Side-chain edits in a minibinder against dihydroneopterin aldolase

A phenylalanine in a loop, just ahead of a glycine-containing strand, is the most distinctive residue of this site on dihydroneopterin aldolase from Asticcacaulis. The binder is an 89-residue miniprotein. All structures and outcomes here are computational predictions, and none has been confirmed by experiment.

Target sequence: MLTGDYTAAVLETIEVHVRCGLHAFEYERPNRLWVSVWQYGRLKPGEFIDYDLMRNAVVAWESQDHVELLETLLDDVMATAFSNPLVLACRARILKPDIFPGTHGAGVEMARYRPGFAPKEFVA

Starting binder sequence: GGTLTLSLRVSVPDASGGFVTYRAFVYIEGDRPTLAAVDFLIAPAERLLARARRAARDPRVRREARRAARELRRILRRLRRERRRLRRS

A model of the two together, with the target as the first chain:
């Protein structure tokens, strides 16, 4: 996501059970989701991106009312990431591993820069 | 068995003048597209097309937004054709 020296705070494959989806069967019980988030910054010595804030935000989805679109959850990830001024870019992926027979899963991914940040070169 | 990935990827301009890159994907057991996988991809492609059309209302990103919309229409034509083919099977 960033060129030059950078730091990434990575949450790789958090499992949560979230009421989500558009299919009728998805309203019957929570979906198992595998969520990964990469938060990028250019950090000074002693600074760090606290990944626990993001982990807590994702875990909190388990307690909310049904959300139809995974994109809505990804928007929440982006809002959480950019609430930390150290985060300049964020990539997030949500996978539903159990959604269809004959698949290893289906999902969506979003990547963006902090609003107002203009890197010399976009790297997704 | 192998795994086939069926996916789409597009960058759509946003209100801040930057871009948001989206992927939608399905990891399929085997080597052929399935009806469920193609159908899964059509809805996010339609939502992204709507987003690109809304972005085209802003003159500052209109050219890039129209390019994204054209790409998404092309992707949707291919996905819908494939869905029709699989429904006949």

That phenylalanine is target F100, and the strand runs from H104 to R112. The binder's second strand pairs with it through backbone hydrogen bonds, its first strand reaches target H104 and R112, and its first helix meets target F100, L69 and E71. Every edit is in the binder. Each mutant is built on and compared with the template, the best design up to that point.

F19L with R23A, both in the second strand, has a positive predicted effect. L19 still grazes target A111 and R112 but no longer reaches F122. A23 keeps its backbone hydrogen bond to target E109 while giving up the packing and salt bridge. Binder R9 now pairs with that glutamate, which may compensate. This mutant becomes the template.

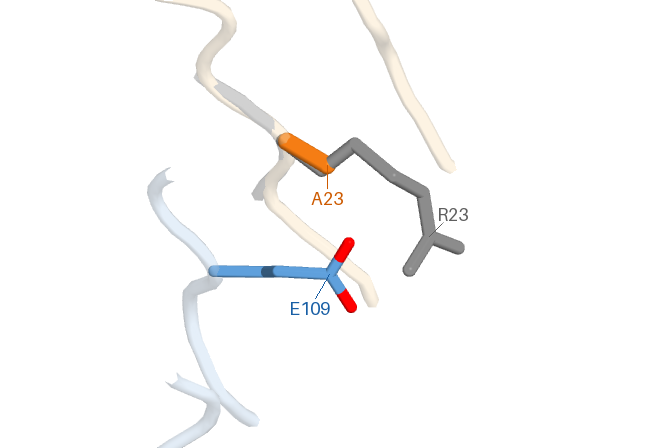
R23A beside target E109, with the old side chain in gray, the new one in orange and target residues in blue. These views use one predicted model apiece and draw its polar contacts as dashes; the text counts only contacts that most of the models share.

L19F with E29L scores far below the template. F19 packs against target F122. At the end of the second strand, L29 keeps the contacts with target G102 and H104 and adds T103, while binder T3 loses its packing on H104. That loss may contribute, but the contacts do not explain so large a drop.

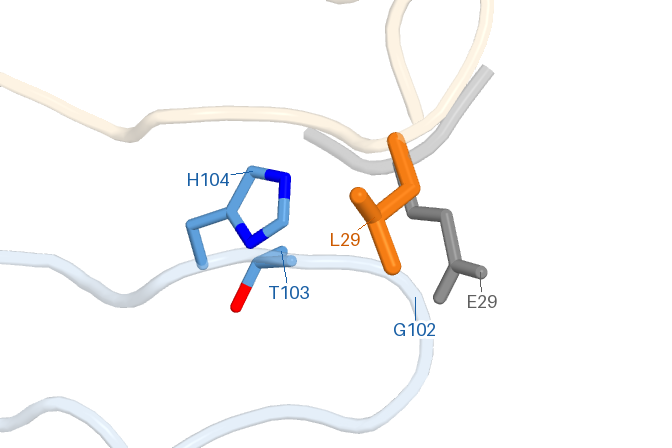
E29L with target G102, T103 and H104.

With R9F, A23P and Y27L, predicted affinity decreases sharply. No reliable pose emerges, so only the former contacts offer clues. Proline lacks the amide hydrogen used in strand pairing and probably disrupts the backbone bond to target E109. Phenylalanine cannot replace the salt bridge from R9, and leucine removes the ring that lay against target L95 and H104.

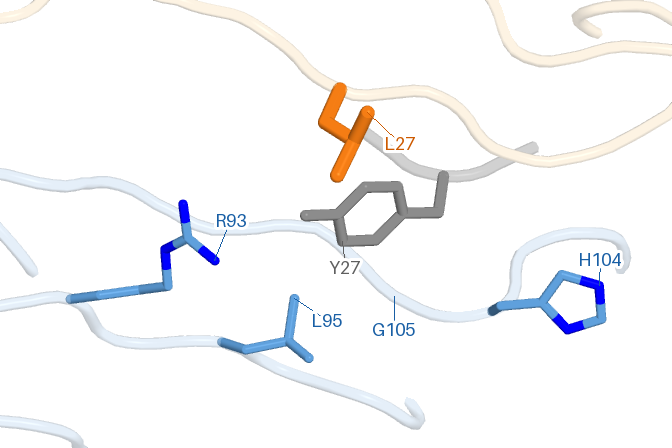
Y27L laid onto the template's pose, with target R93, L95, H104 and G105.

The predicted effect of S11A, D14E and F25Y is strongly negative. Position 11 has no stable target contact either way, and E14 preserves the salt bridge to target R112. Y25 hydrogen-bonds to target E109 but loses the phenylalanine's packing on R93, L95, G107 and V108. Binder Y22 also shifts from target M110 to E71 and V108. The added hydroxyl may draw the ring out of a well-fitting seat.

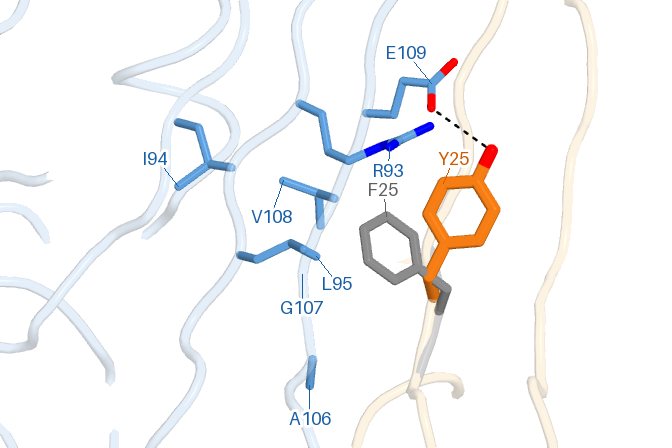
F25Y with target R93 to L95 and A106 to E109.

The mutant carrying R9N and A36L scores well below the template, by a large margin. N9, in the first strand, forfeits the salt bridge to target E109, leaving that charge without a binder partner while position 23 is alanine. In the helix, L36 rests on target F100 as alanine did. Either the lost charge pair or the extra bulk could be responsible.

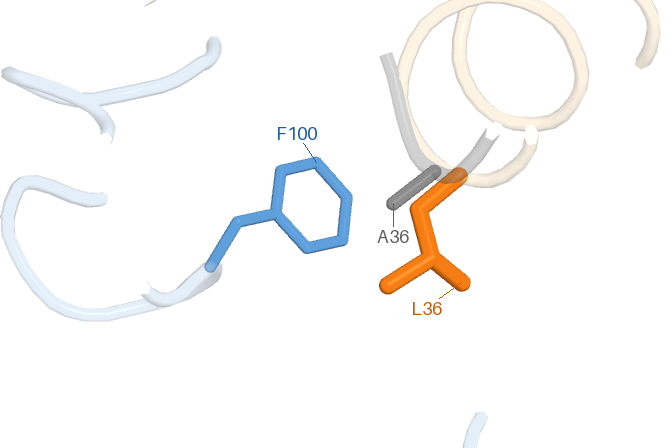
A36L next to target F100.

Predicted affinity increases with T3V, A23L and A24V. V3 packs on target H104 without threonine's hydrogen bond, L23 adds packing against target E109, and V24, like alanine, only brushes G107 and V108. The salt bridge from binder R9 disappears, so a charge partner for E109 is evidently not essential. Valine's preference for strands and leucine's added contact are plausible benefits. All three edits enter the template.

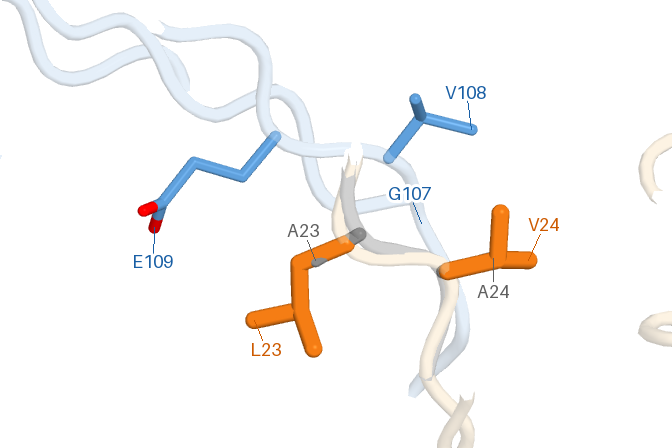
A23L and A24V along target G107, V108 and E109.

D14E with R47S has a large negative predicted effect. E14 again holds the salt bridge to target R112, and binder V24 moves closer to V108. In the helix, R47 lay against target L69 and paired with E71, whereas serine scarcely reaches either. This is the clearest loss, although a cost from the longer acid at position 14 cannot be excluded.

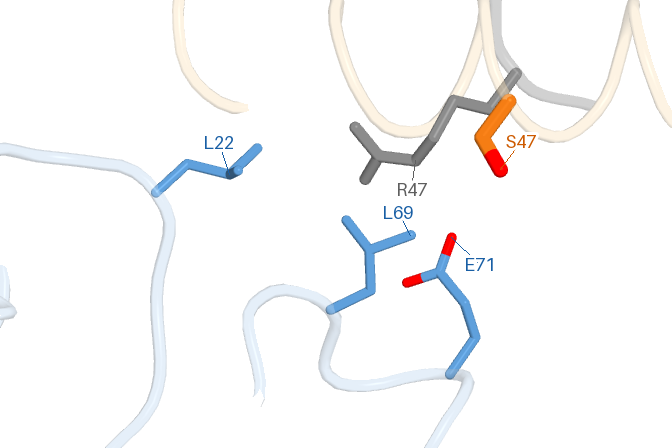
R47S with target L22, L69 and E71.

Combining L23G, F40M and R47F gives a mutant that scores far below the template. Its placement on the target is uncertain. Glycine removes the packing on target E109 and may loosen the strand, methionine replaces the ring that covered F100, A106 and G107, and phenylalanine cannot form a salt bridge with E71. Their separate costs are unknown.

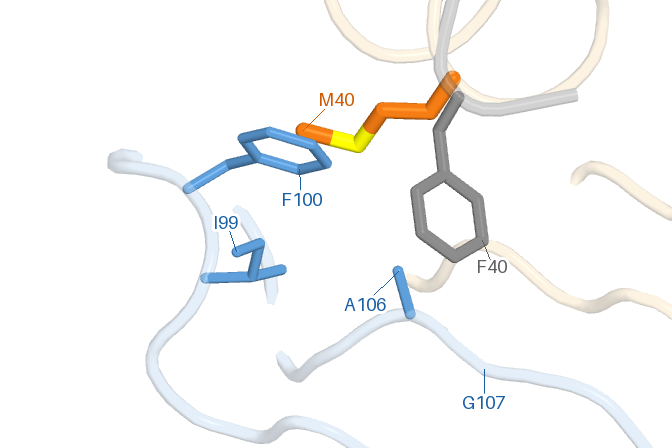
F40M superimposed on the template's pose, with target I99, F100, A106 and G107.

For V26Q with I28L, predicted affinity falls steeply. Q26 still contacts target A106, L28 packs on T103 where isoleucine only grazed it, and binder V24 packs on V108. However, binder A36 loses target F100 and binder F40 loses G107. Replacing two beta-branched strand residues, one with a longer polar chain, may disturb how the neighboring helix sits.

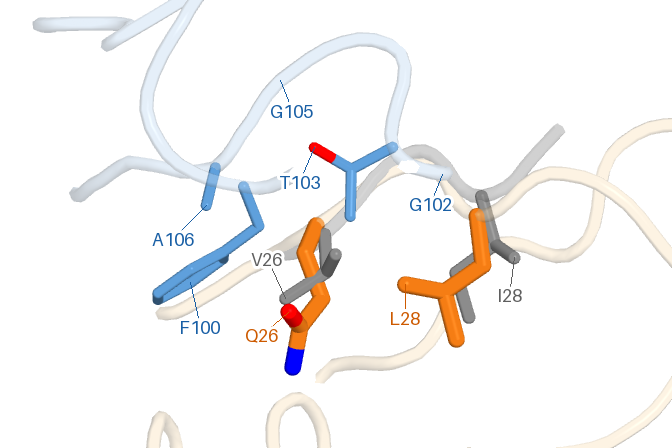
V26Q and I28L with target F100, G102, T103, G105 and A106.

F25L with F40N has a strongly negative predicted effect. The complex has no dependable pose. In the template, F25 covers target R93, L95, G107 and V108, and F40 covers F100, A106 and G107. Flat rings suit the surface around a glycine, which has no side chain, and a smaller leucine and a polar asparagine probably fill it poorly.

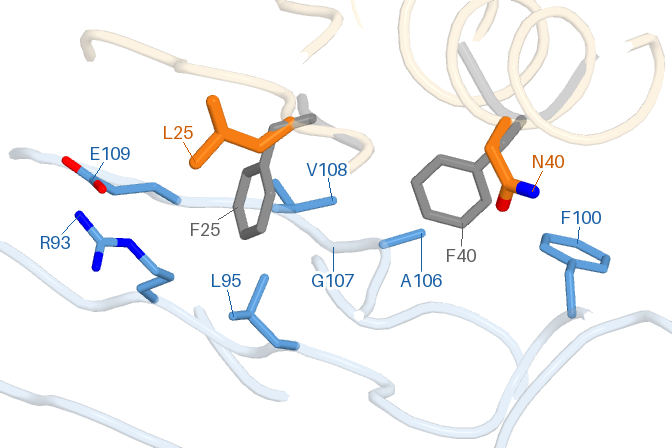
F25L and F40N with target R93, L95, F100 and A106 to E109.

The R9W and V26I mutant scores below the template. R9 only skimmed target A124, and tryptophan finds no lasting contact. I26 extends the packing from target A106 to F100 and T103, and binder V24 packs on V108. These added contacts leave the decrease unexplained.

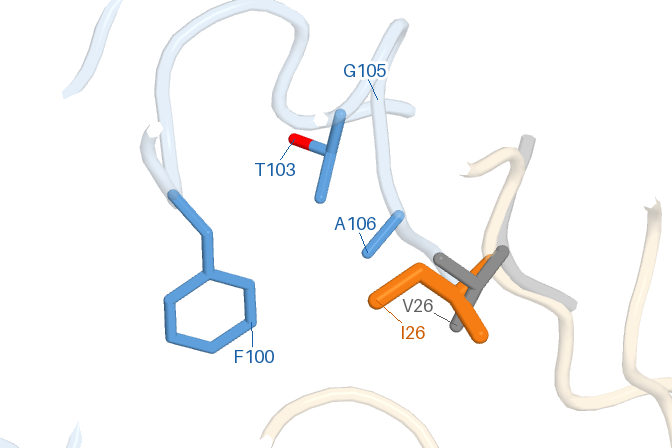
V26I with target F100, T103, G105 and A106.

Y27R with E29M greatly decreases predicted affinity. R27 keeps the backbone bonds to target H104 and G105 and the packing on H104, but loses L95. M29 spreads from target G102 to T103 and H104, and binder V24 packs on V108. A charged, flexible chain is probably a poor substitute for an aromatic ring against the nonpolar L95, though methionine may share the cost.

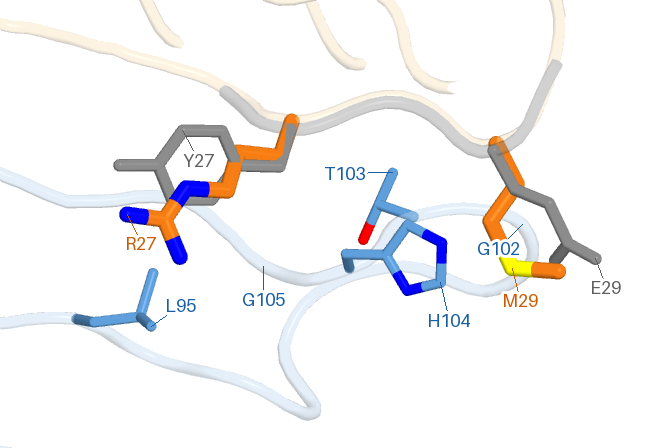
Y27R and E29M with target L95 and G102 to G105.

With F25M and R47S, the predicted effect is large and negative. The binder cannot be placed with confidence. It gives up both the ring over target R93, L95, G107 and V108 and the charge partner for E71. An earlier mutant containing R47S kept a defined pose, which suggests that losing F25 adds to the disruption.

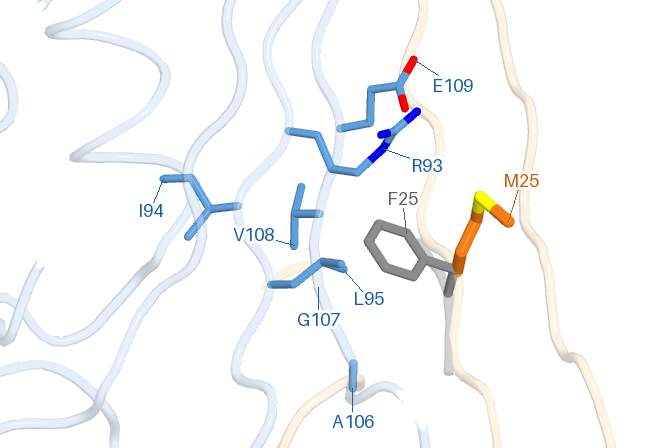
F25M with target R93 to L95 and A106 to E109.

L23R with A36D scores above the template. The original arginine returns, retaining the backbone bond to target E109 and restoring the salt bridge, despite the like charge of target R91 nearby. D36 packs on target F100 as alanine did. The charge pair may help, but the first mutant improved while removing it, so aspartate may matter as well. Both edits are kept in the template.

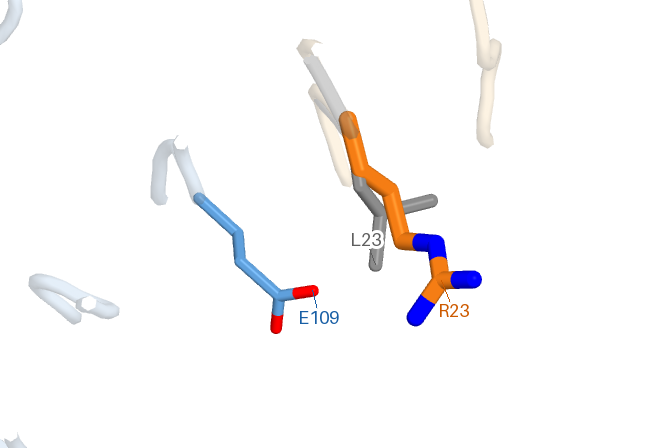
L23R beside target E109.

G17D, L19F and V24A together decrease predicted affinity. Where glycine had no stable contact, D17 packs on target R112 and P115 and forms a salt bridge with R112. F19 reaches target F122, and A24 remains at the margin of G107 and V108. The contacts do not account for the result; losing glycine's flexibility or valine's strand preference might.

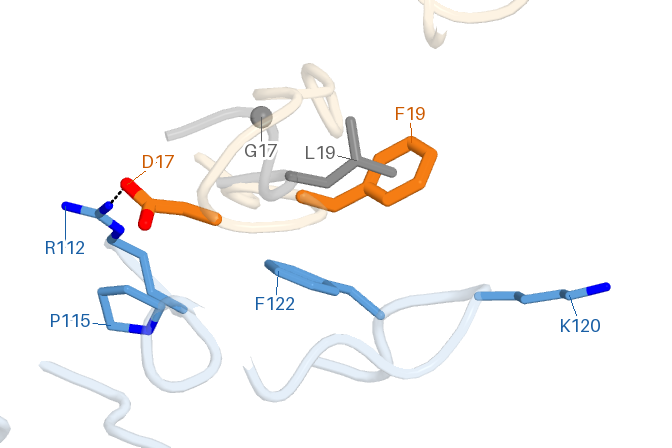
L19F and G17D with target R112, P115, K120 and F122.

The predicted effect of G17D with E29L is negative. D17 again pairs with target R112 and touches P115, while L29 adds T103 to its contacts with G102 and H104. Binder V24 and V26 gain packing on target V108 and T103, respectively. Once more, a wider set of contacts accompanies a poorer outcome, with no evident structural cause.

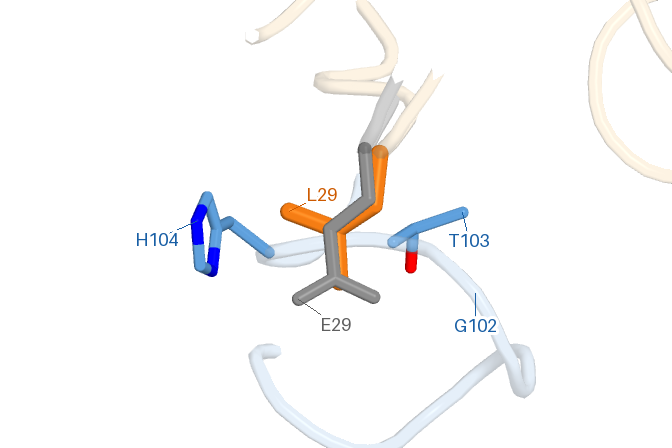
E29L against target G102, T103 and H104.

The best design is the template established by L23R and A36D. It differs from the start by T3V, F19L, A24V and A36D, scores far above it, and has a confidently predicted interface.

Final binder sequence: GGVLTLSLRVSVPDASGGLVTYRVFVYIEGDRPTLDAVDFLIAPAERLLARARRAARDPRVRREARRAARELRRILRRLRRERRRLRRS

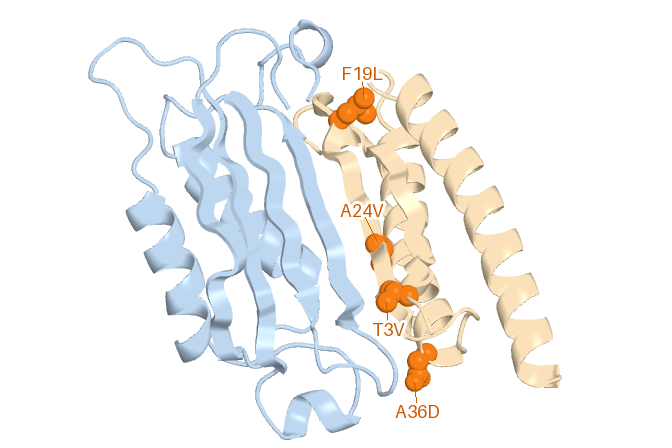
The final complex, with the target in pale blue, the binder in pale orange and side chains that differ from the start as orange spheres.

Because edits always come in groups, the preferences at single positions are inferences. The predictions favor a binder strand that pairs with the target from G102 to A111, through backbone bonds at binder positions 21, 23, 25, 27 and 29. They favor aromatic rings at the center: F25 over target R93, L95, G107 and V108, Y27 against target L95 and H104, and F40 against target F100, A106 and G107. A compact valine suits position 26, over target A106, while binder V20 and Y22 cover target M110.

Around this center, the favored design places binder D14 opposite target R112, R47 opposite E71 and R23 opposite E109, although alanine and leucine at 23 also occur in improved mutants. It has valine at 3 and 24, leucine at 19 and aspartate at 36. The predictions argue against replacing the aromatic residues, even F25 with tyrosine, against proline or glycine at 23, and against removing R47. Mutants with a nonpolar residue at 29, aspartate at 17 or a restored phenylalanine at 19 all score below their templates, so added contacts at the ends of the strand are not in themselves a sign of higher predicted affinity.